# Editing a minibinder against inosine-5'-monophosphate dehydrogenase

The target is inosine-5'-monophosphate dehydrogenase, an enzyme of guanine nucleotide synthesis. Its site is a largely helical surface, with exposed nonpolar side chains bordered by charged ones.

Target sequence, possibly a single domain: MTVREYMTPNPVTVSPQTPVSEAAERMKRGQFRRLPVMQGDELVGIVTDRDLKEAMPSDATALSIWEIGYLIARLTVGEIMTKQPLTVVDTLPLQAAAKILLEAKVGGLPVMHGGKLVGVITVTDVLRAFLEREAELLVGAEETSAEASAGPR

Starting binder, 65 residues long: SEQYRKDMFELLKEIVDFGVEEAKLDGLTGYKPYAKEFLDIYNNEPPTHESIIKKIIILLKAFNF

The predicted pose of the binder on its target:
Amino acid sequence: MTVREYMTPNPVTVSPQTPVSEAAERMKRGQFRRLPVMQGDELVGIVTDRDLKEAMPSDATALSIWEIGYLIARLTVGEIMTKQPLTVVDTLPLQAAAKILLEAKVGGLPVMHGGKLVGVITVTDVLRAFLEREAELLVGAEETSAEASAGPR
Amino acid sequence: SEQYRKDMFELLKEIVDFGVEEAKLDGLTGYKPYAKEFLDIYNNEPPTHESIIKKIIILLKAFNF
């Protein structure tokens, strides 16, 4: 199993100049929790739904409604994105990608082929892949032995 | 192999811990019944293909709430 087999290919992207509000809308419309940030053909960052939430004022009593609106209207993806994001290559074994996701404490990674963005791999993609593999193995185990016939060992 | 299933059991527990921390940071509480169900299986069932499938299904539900 490789990253390429289970990644989301040709992901929706934004630029550093994209307003935060537009990035939020693209995430909602596509049901994405993260978007790669591209400057031309170069991957320059990644932005998440949490990055958008954390960019909001945490104490509304300290700011007026007008100050909050002004700050939100001015924010761009480039101001809040994670720069120099960790990436994986599309040929990487899926289990190695899972380990990288967990060690980096991120829900998804940009996938690269020959220096170009080709997809995004997420924890959910890894879980689906493992489910498909385990379901295949379970069918084989059920055909040879039921759990009751295996007995305690 | 039995080592493969044990390694998968541990990996799924790490994914649970990651998902719980992500839900707490996002202020979500809908994960709690799924986390309890996962831990019941983790603590009380051997690492068979069936118990691994149960845990993966629980995690997929938890990430989609």
């Amino acid at each position: 199993m490789t990253v390429r087999e289970y990644m989301t290919p040709n992901p929706v992207t934004v630029s550093p100049q994209t307003p935060v509000s537009e990035a939020a809308e693209r995430m909602k419309r596509g049901q994405f929790r993260r978007l790669p940030v591209m400057q031309g053909d170069e991957l320059v960052g990644i932005v998440t739904d949490r990055d958008l939430k954390e960019a909001m004022p945490s104490d509304a009593t300290a700011l007026s409604i007008w100050e909050i609106g002004y700050l939100i209207a001015r924010l761009t993806v480039g101001e809040i994105m994670t720069k120099q994001p960790l990436t994986v290559v599309d040929t990487l074994p899926l289990q190695a990608a899972a380990k990288i996701l967990l060690e980096a404490k991120v829900g998804g990674l940009p996938v690269m082929h020959g220096g170009k963005l080709v997809g995004v791999i997420t924890v959910t993609d890894v879980l689906r892949a493992f489910l498909e593999r385990e379901a295949e193995l379970l069918v084989g185990a059920e055909e040879t032995s039921a759990e009751a016939s295996a007995g305690p060992r | 192999s039995e080592q493969y299933r044990k390694d998968m059991f541990e990996l799924l527990k790490e994914i649970v811990d990651f998902g719980v921390e992500e839900a707490k940071l996002d202020g979500l509480t809908g994960y709690k019944p799924y986390a309890k169900e996962f831990l019941d299986i983790y603590n009380n069932e051997p690492p068979t293909h069936e118990s691994i499938i149960k845990k993966i299904i629980i995690l997929l539900k938890a990430f989609n709430f």

All structures and changes in binding here come from computation, not experiment. Each variant is compared with the parent sequence, meaning the best design up to that point.

## p.Phe63Asn

What happens when a loop phenylalanine becomes asparagine? The edit is computed to be unfavorable. Binder Phe63 rests against target Val123 and Leu127, which a small amide probably covers poorly. The variant cannot be placed reliably on the target, so its contacts are unknown.

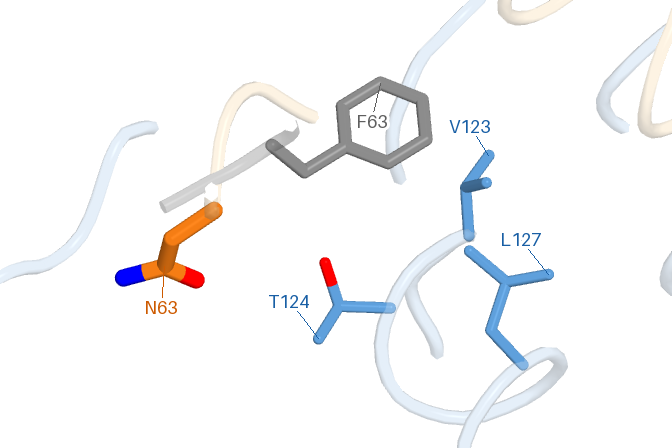
p.Phe63Asn overlaid on the parent pose, with the old side chain gray, the new one orange, and target Val123, Thr124 and Leu127 blue. Here and below, any dashes link polar atoms that lie close in one sampled model; some don't hold up in repeat predictions, and the text doesn't count them.

## p.Ile56Asn

How does asparagine fare within helix 3? It is computed to be strongly unfavorable. Binder Ile56 nestles among target Leu127, Phe130 and Leu131. No dependable pose emerges for the variant, but an amide plausibly suits neither the shape nor the chemistry of this patch.

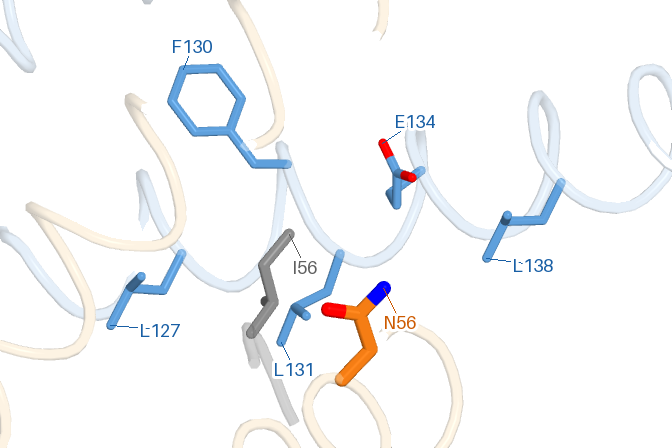
p.Ile56Asn with target Leu127, Phe130 and Leu131.

## p.Lys55Gln

What does removing a positive charge from helix 3 do? The change is computed to be strongly favorable and is carried forward. Neither lysine nor glutamine here keeps a steady contact with the target, so the contacts do not explain the gain.

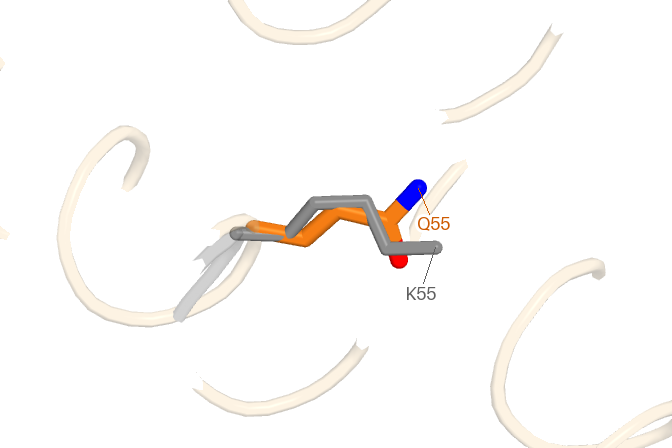
p.Lys55Gln, with no target residue near enough to draw.

## p.Tyr4Arg

What if arginine replaces tyrosine early in helix 1? This is computed to be highly unfavorable. Binder Tyr4 hydrogen-bonds to target Glu134 and lies against both it and Leu137. Arginine could in principle pair with the glutamate, yet the variant's placement is uncertain, suggesting that the ring's fit matters.

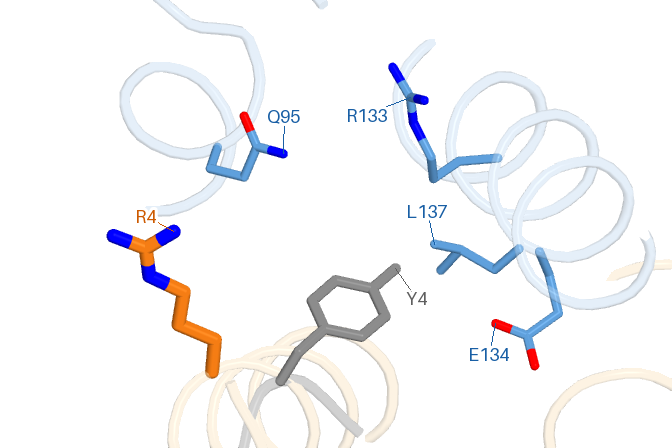
p.Tyr4Arg near target Arg133, Glu134 and Leu137.

## p.Ile15Trp

How does tryptophan do at binder position 15? It is computed to be unfavorable by a wide margin. The isoleucine touches target Leu102 and Leu127, and tryptophan also reaches Ala98, Val123 and Val126. However, binder Phe18 loses target Leu102, Gly107 and Val123, so the larger ring may gain its contacts by displacing a neighbor.

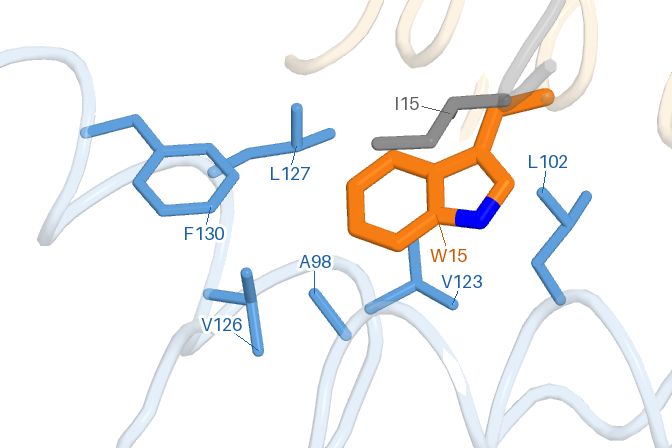
p.Ile15Trp among target Ala98, Leu102, Val123, Val126 and Leu127.

## p.Glu22Pro

What follows from exchanging this glutamate for proline? The variant is computed to be strongly unfavorable. Binder Glu22 forms a salt bridge with target Arg50. Proline lacks both the charge and the backbone NH that supports a helix. Either loss could matter, and there is no trustworthy pose to distinguish them.

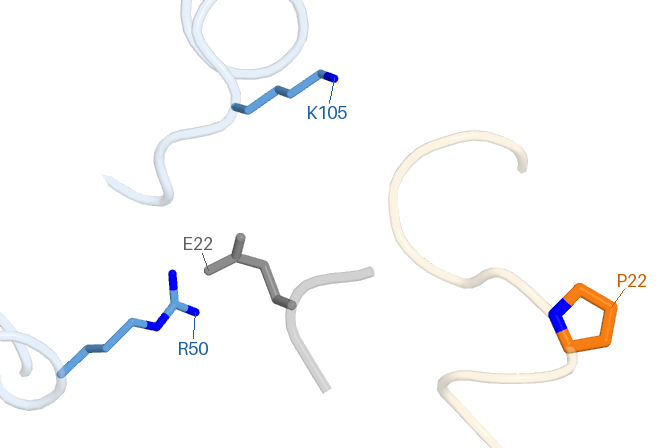
p.Glu22Pro overlaid on the parent pose, with target Arg50 and Lys105.

## p.Met8Arg/p.Leu28Glu

What do two new charges do together? The pair is computed to be favorable, and both edits enter the parent sequence. Binder Arg8 keeps methionine's contact with target Phe130 and adds a salt bridge to Glu134, while binder Leu11 gains target Gln95. Binder position 28, in a loop, has no lasting target contact before or after. Neither edit can be credited alone.

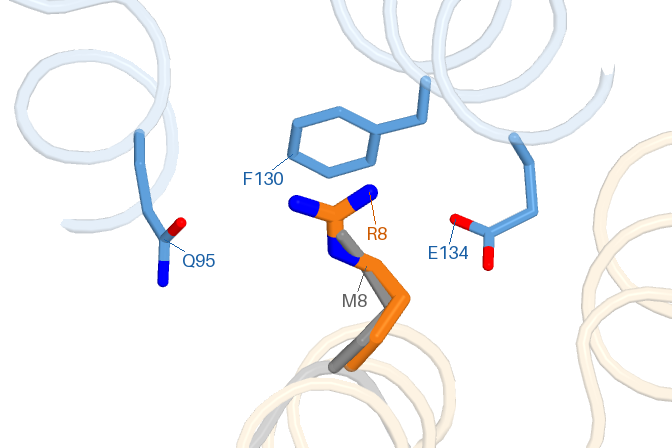
p.Met8Arg with target Gln95, Phe130 and Glu134.

## p.Ile56Thr

How does threonine compare with isoleucine at binder position 56? The edit is computed to be neutral and is not kept. Threonine retains target Leu127, Phe130 and Leu131. Unlike asparagine, it has a methyl group and isoleucine's branching, which may explain the tolerance. Elsewhere, binder Glu14 loses a salt bridge to target Lys99.

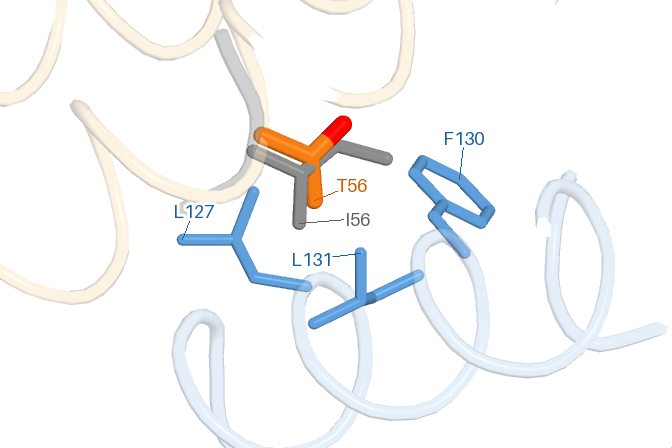
p.Ile56Thr against target Leu127, Phe130 and Leu131.

## p.Ile52Lys

What does lysine bring to binder position 52? Its effect is computed to be strongly unfavorable. The isoleucine leans on target Glu134, whereas lysine, despite its complementary charge, finds no steady partner. The binder shifts, its Tyr4 loses target Glu134 and Leu137, and its Arg8 approaches the like-charged target Arg133. That wider disturbance probably contributes.

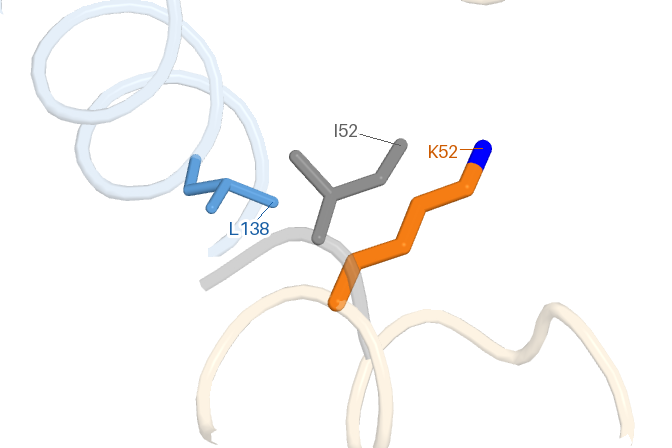
p.Ile52Lys near target Leu138, with the old binder overlaid on the new pose.

## p.Asp26Phe

What happens when phenylalanine replaces this helix 1 aspartate? The swap is computed to be highly unfavorable. Binder Asp26 forms salt bridges with target Arg33 and Arg50, plus a backbone hydrogen bond with Lys53. The variant's position is unresolved, but losing a negative charge at this basic patch is a likely cause.

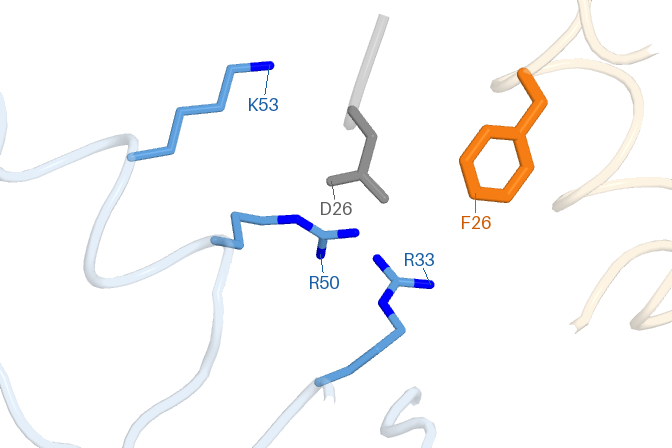
p.Asp26Phe overlaid on the parent pose, with target Arg33, Arg50 and Lys53.

## p.Glu14Leu

How does leucine fare at binder position 14? It is computed to be strongly unfavorable. A salt bridge to target Lys99 gives way to a glancing contact with Leu102, and binder Tyr4 and Leu11 lose packing. The same bridge vanishes without penalty in p.Ile56Thr, so its loss is probably not the whole explanation.

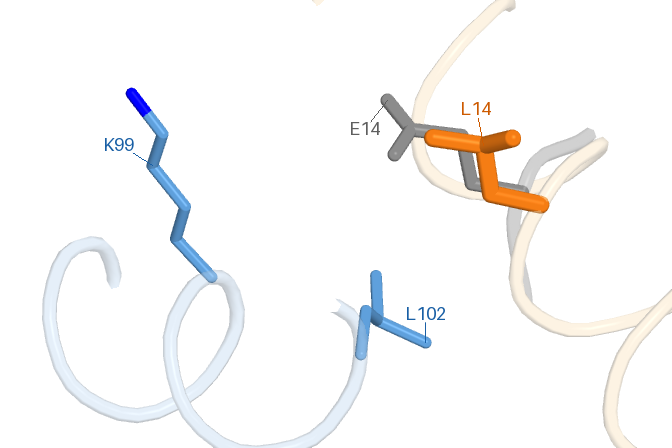
p.Glu14Leu beside target Lys99 and Leu102.

## p.Asp26Tyr

What about tyrosine at binder position 26? The result is computed to be strongly unfavorable. Tyrosine hydrogen-bonds to target Arg33, but the salt bridges are gone, and binder Leu25 and Phe63 lose contacts. As with phenylalanine, a bulky neutral ring seems a poor substitute for a compact acid.

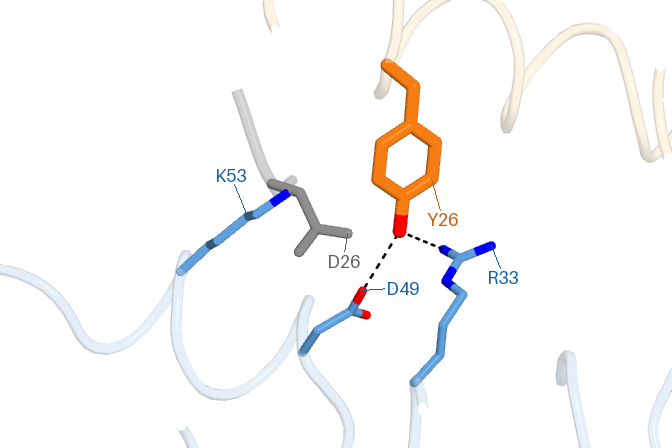
p.Asp26Tyr with target Arg33, Asp49 and Lys53, the old binder overlaid on the new pose.

## p.Val16Phe

What does enlarging this helix 1 valine do? The edit is computed to be favorable and is retained. Neither side chain consistently touches the target. Elsewhere, binder Ile15 and Phe65 gain target Val123 as binder Phe63 loses it, and binder Asn64 gains a backbone hydrogen bond with target Arg33. The ring may act indirectly by repositioning the binder's tail.

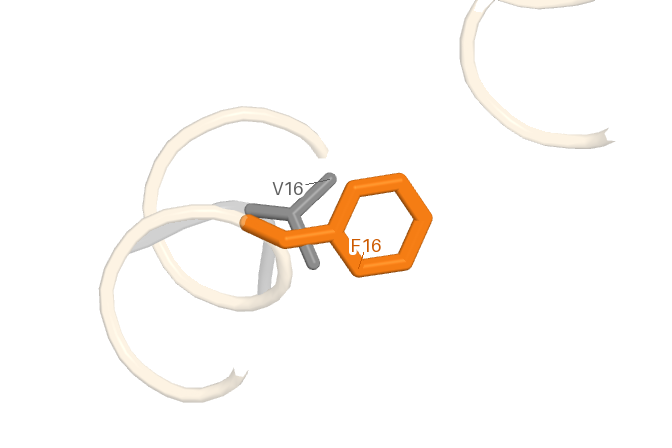
p.Val16Phe, with no target residue close enough to show.

## p.Leu11Lys

How does lysine do at binder position 11? It is computed to be roughly neutral, so leucine stays. Leucine meets target Gln95 and Phe130, while lysine keeps only Phe130, perhaps through the nonpolar stretch of its side chain.

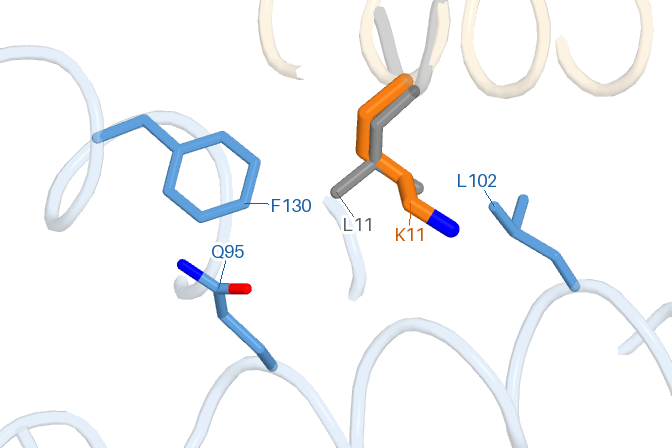
p.Leu11Lys with target Gln95, Leu102 and Phe130.

## p.Arg8Leu

What if binder Arg8 becomes leucine? Binding is computed to be essentially unchanged, and arginine stays. Leucine touches target Phe130 and Glu134 but gives up the salt bridge and a hydrogen bond to target Gln95. Binder Glu14 regains its bridge to target Lys99, possibly compensating. A charge at position 8 thus appears dispensable.

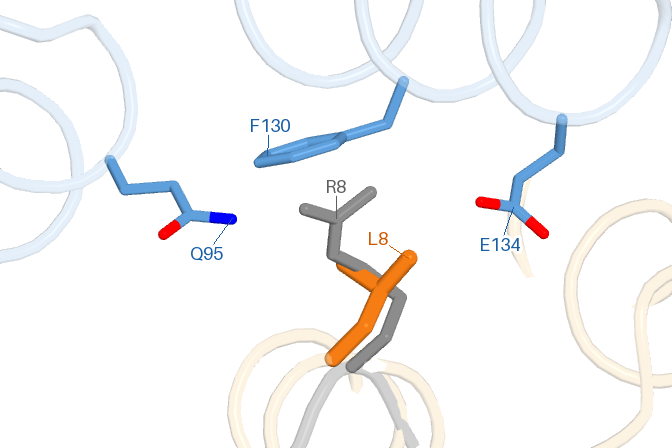
p.Arg8Leu with target Gln95, Phe130 and Glu134.

## p.Ile53Lys

What does lysine do at binder position 53? The change is computed to be neutral and is not adopted. Isoleucine contacts target Leu131, Glu134 and Leu138. Lysine keeps both leucines without pairing with the glutamate, so its hydrocarbon portion may suffice.

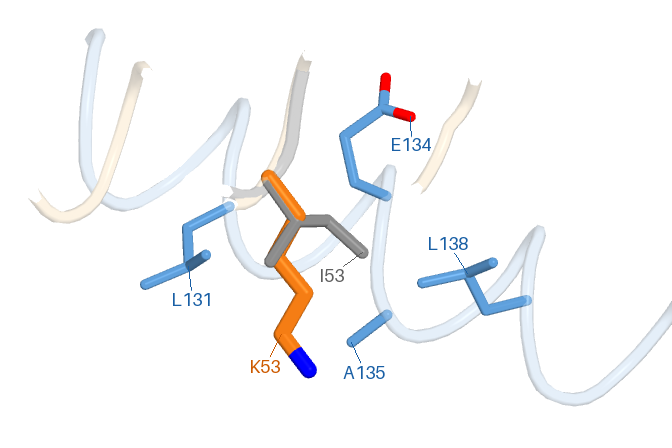
p.Ile53Lys near target Leu131, Glu134 and Leu138.

## p.Met8Arg/p.Val16Phe/p.Leu28Glu/p.Lys55Gln

The best design overall carries these four edits. Together they are computed to be strongly favorable relative to the start, and the interface is predicted with confidence.

Final sequence: SEQYRKDRFELLKEIFDFGVEEAKLDGETGYKPYAKEFLDIYNNEPPTHESIIKQIIILLKAFNF

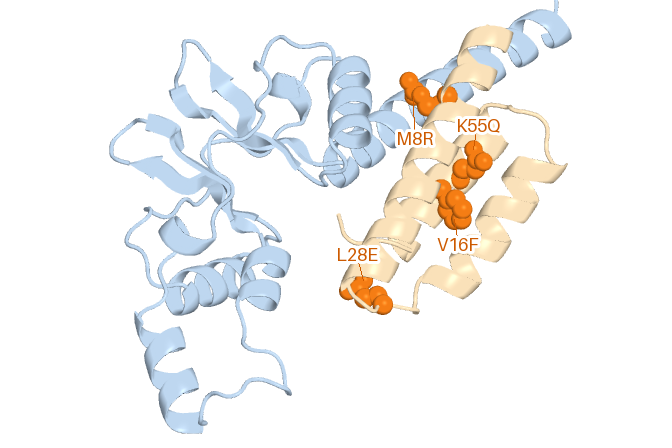
The final complex, with the target pale blue, the binder pale orange and the changed side chains as orange spheres.

## What this target wants from a binder

The predictions favor a nonpolar center, where binder Ile15, Phe18, Ile56 and Leu60 cover target Leu102, Val123, Leu127, Phe130 and Leu131. Binder position 15 prefers isoleucine to tryptophan, position 56 accepts branched isoleucine or threonine, and position 63 prefers phenylalanine to asparagine.

At one edge, they favor acidic binder Glu22 and Asp26 facing target Arg50, with the aspartate also reaching target Arg33. At the other, they favor binder Tyr4 and Ile52 against target Glu134. Binder positions 8, 11 and 53 tolerate both the aliphatic and the long basic side chains tried. Away from the interface, binder Gln55 and Phe16 each improve predicted binding.

The predictions argue against aromatic rings at binder position 26, proline at 22, leucine at 14 and asparagine at 56. They also disfavor arginine at 4 and lysine at 52, even with a target glutamate close by.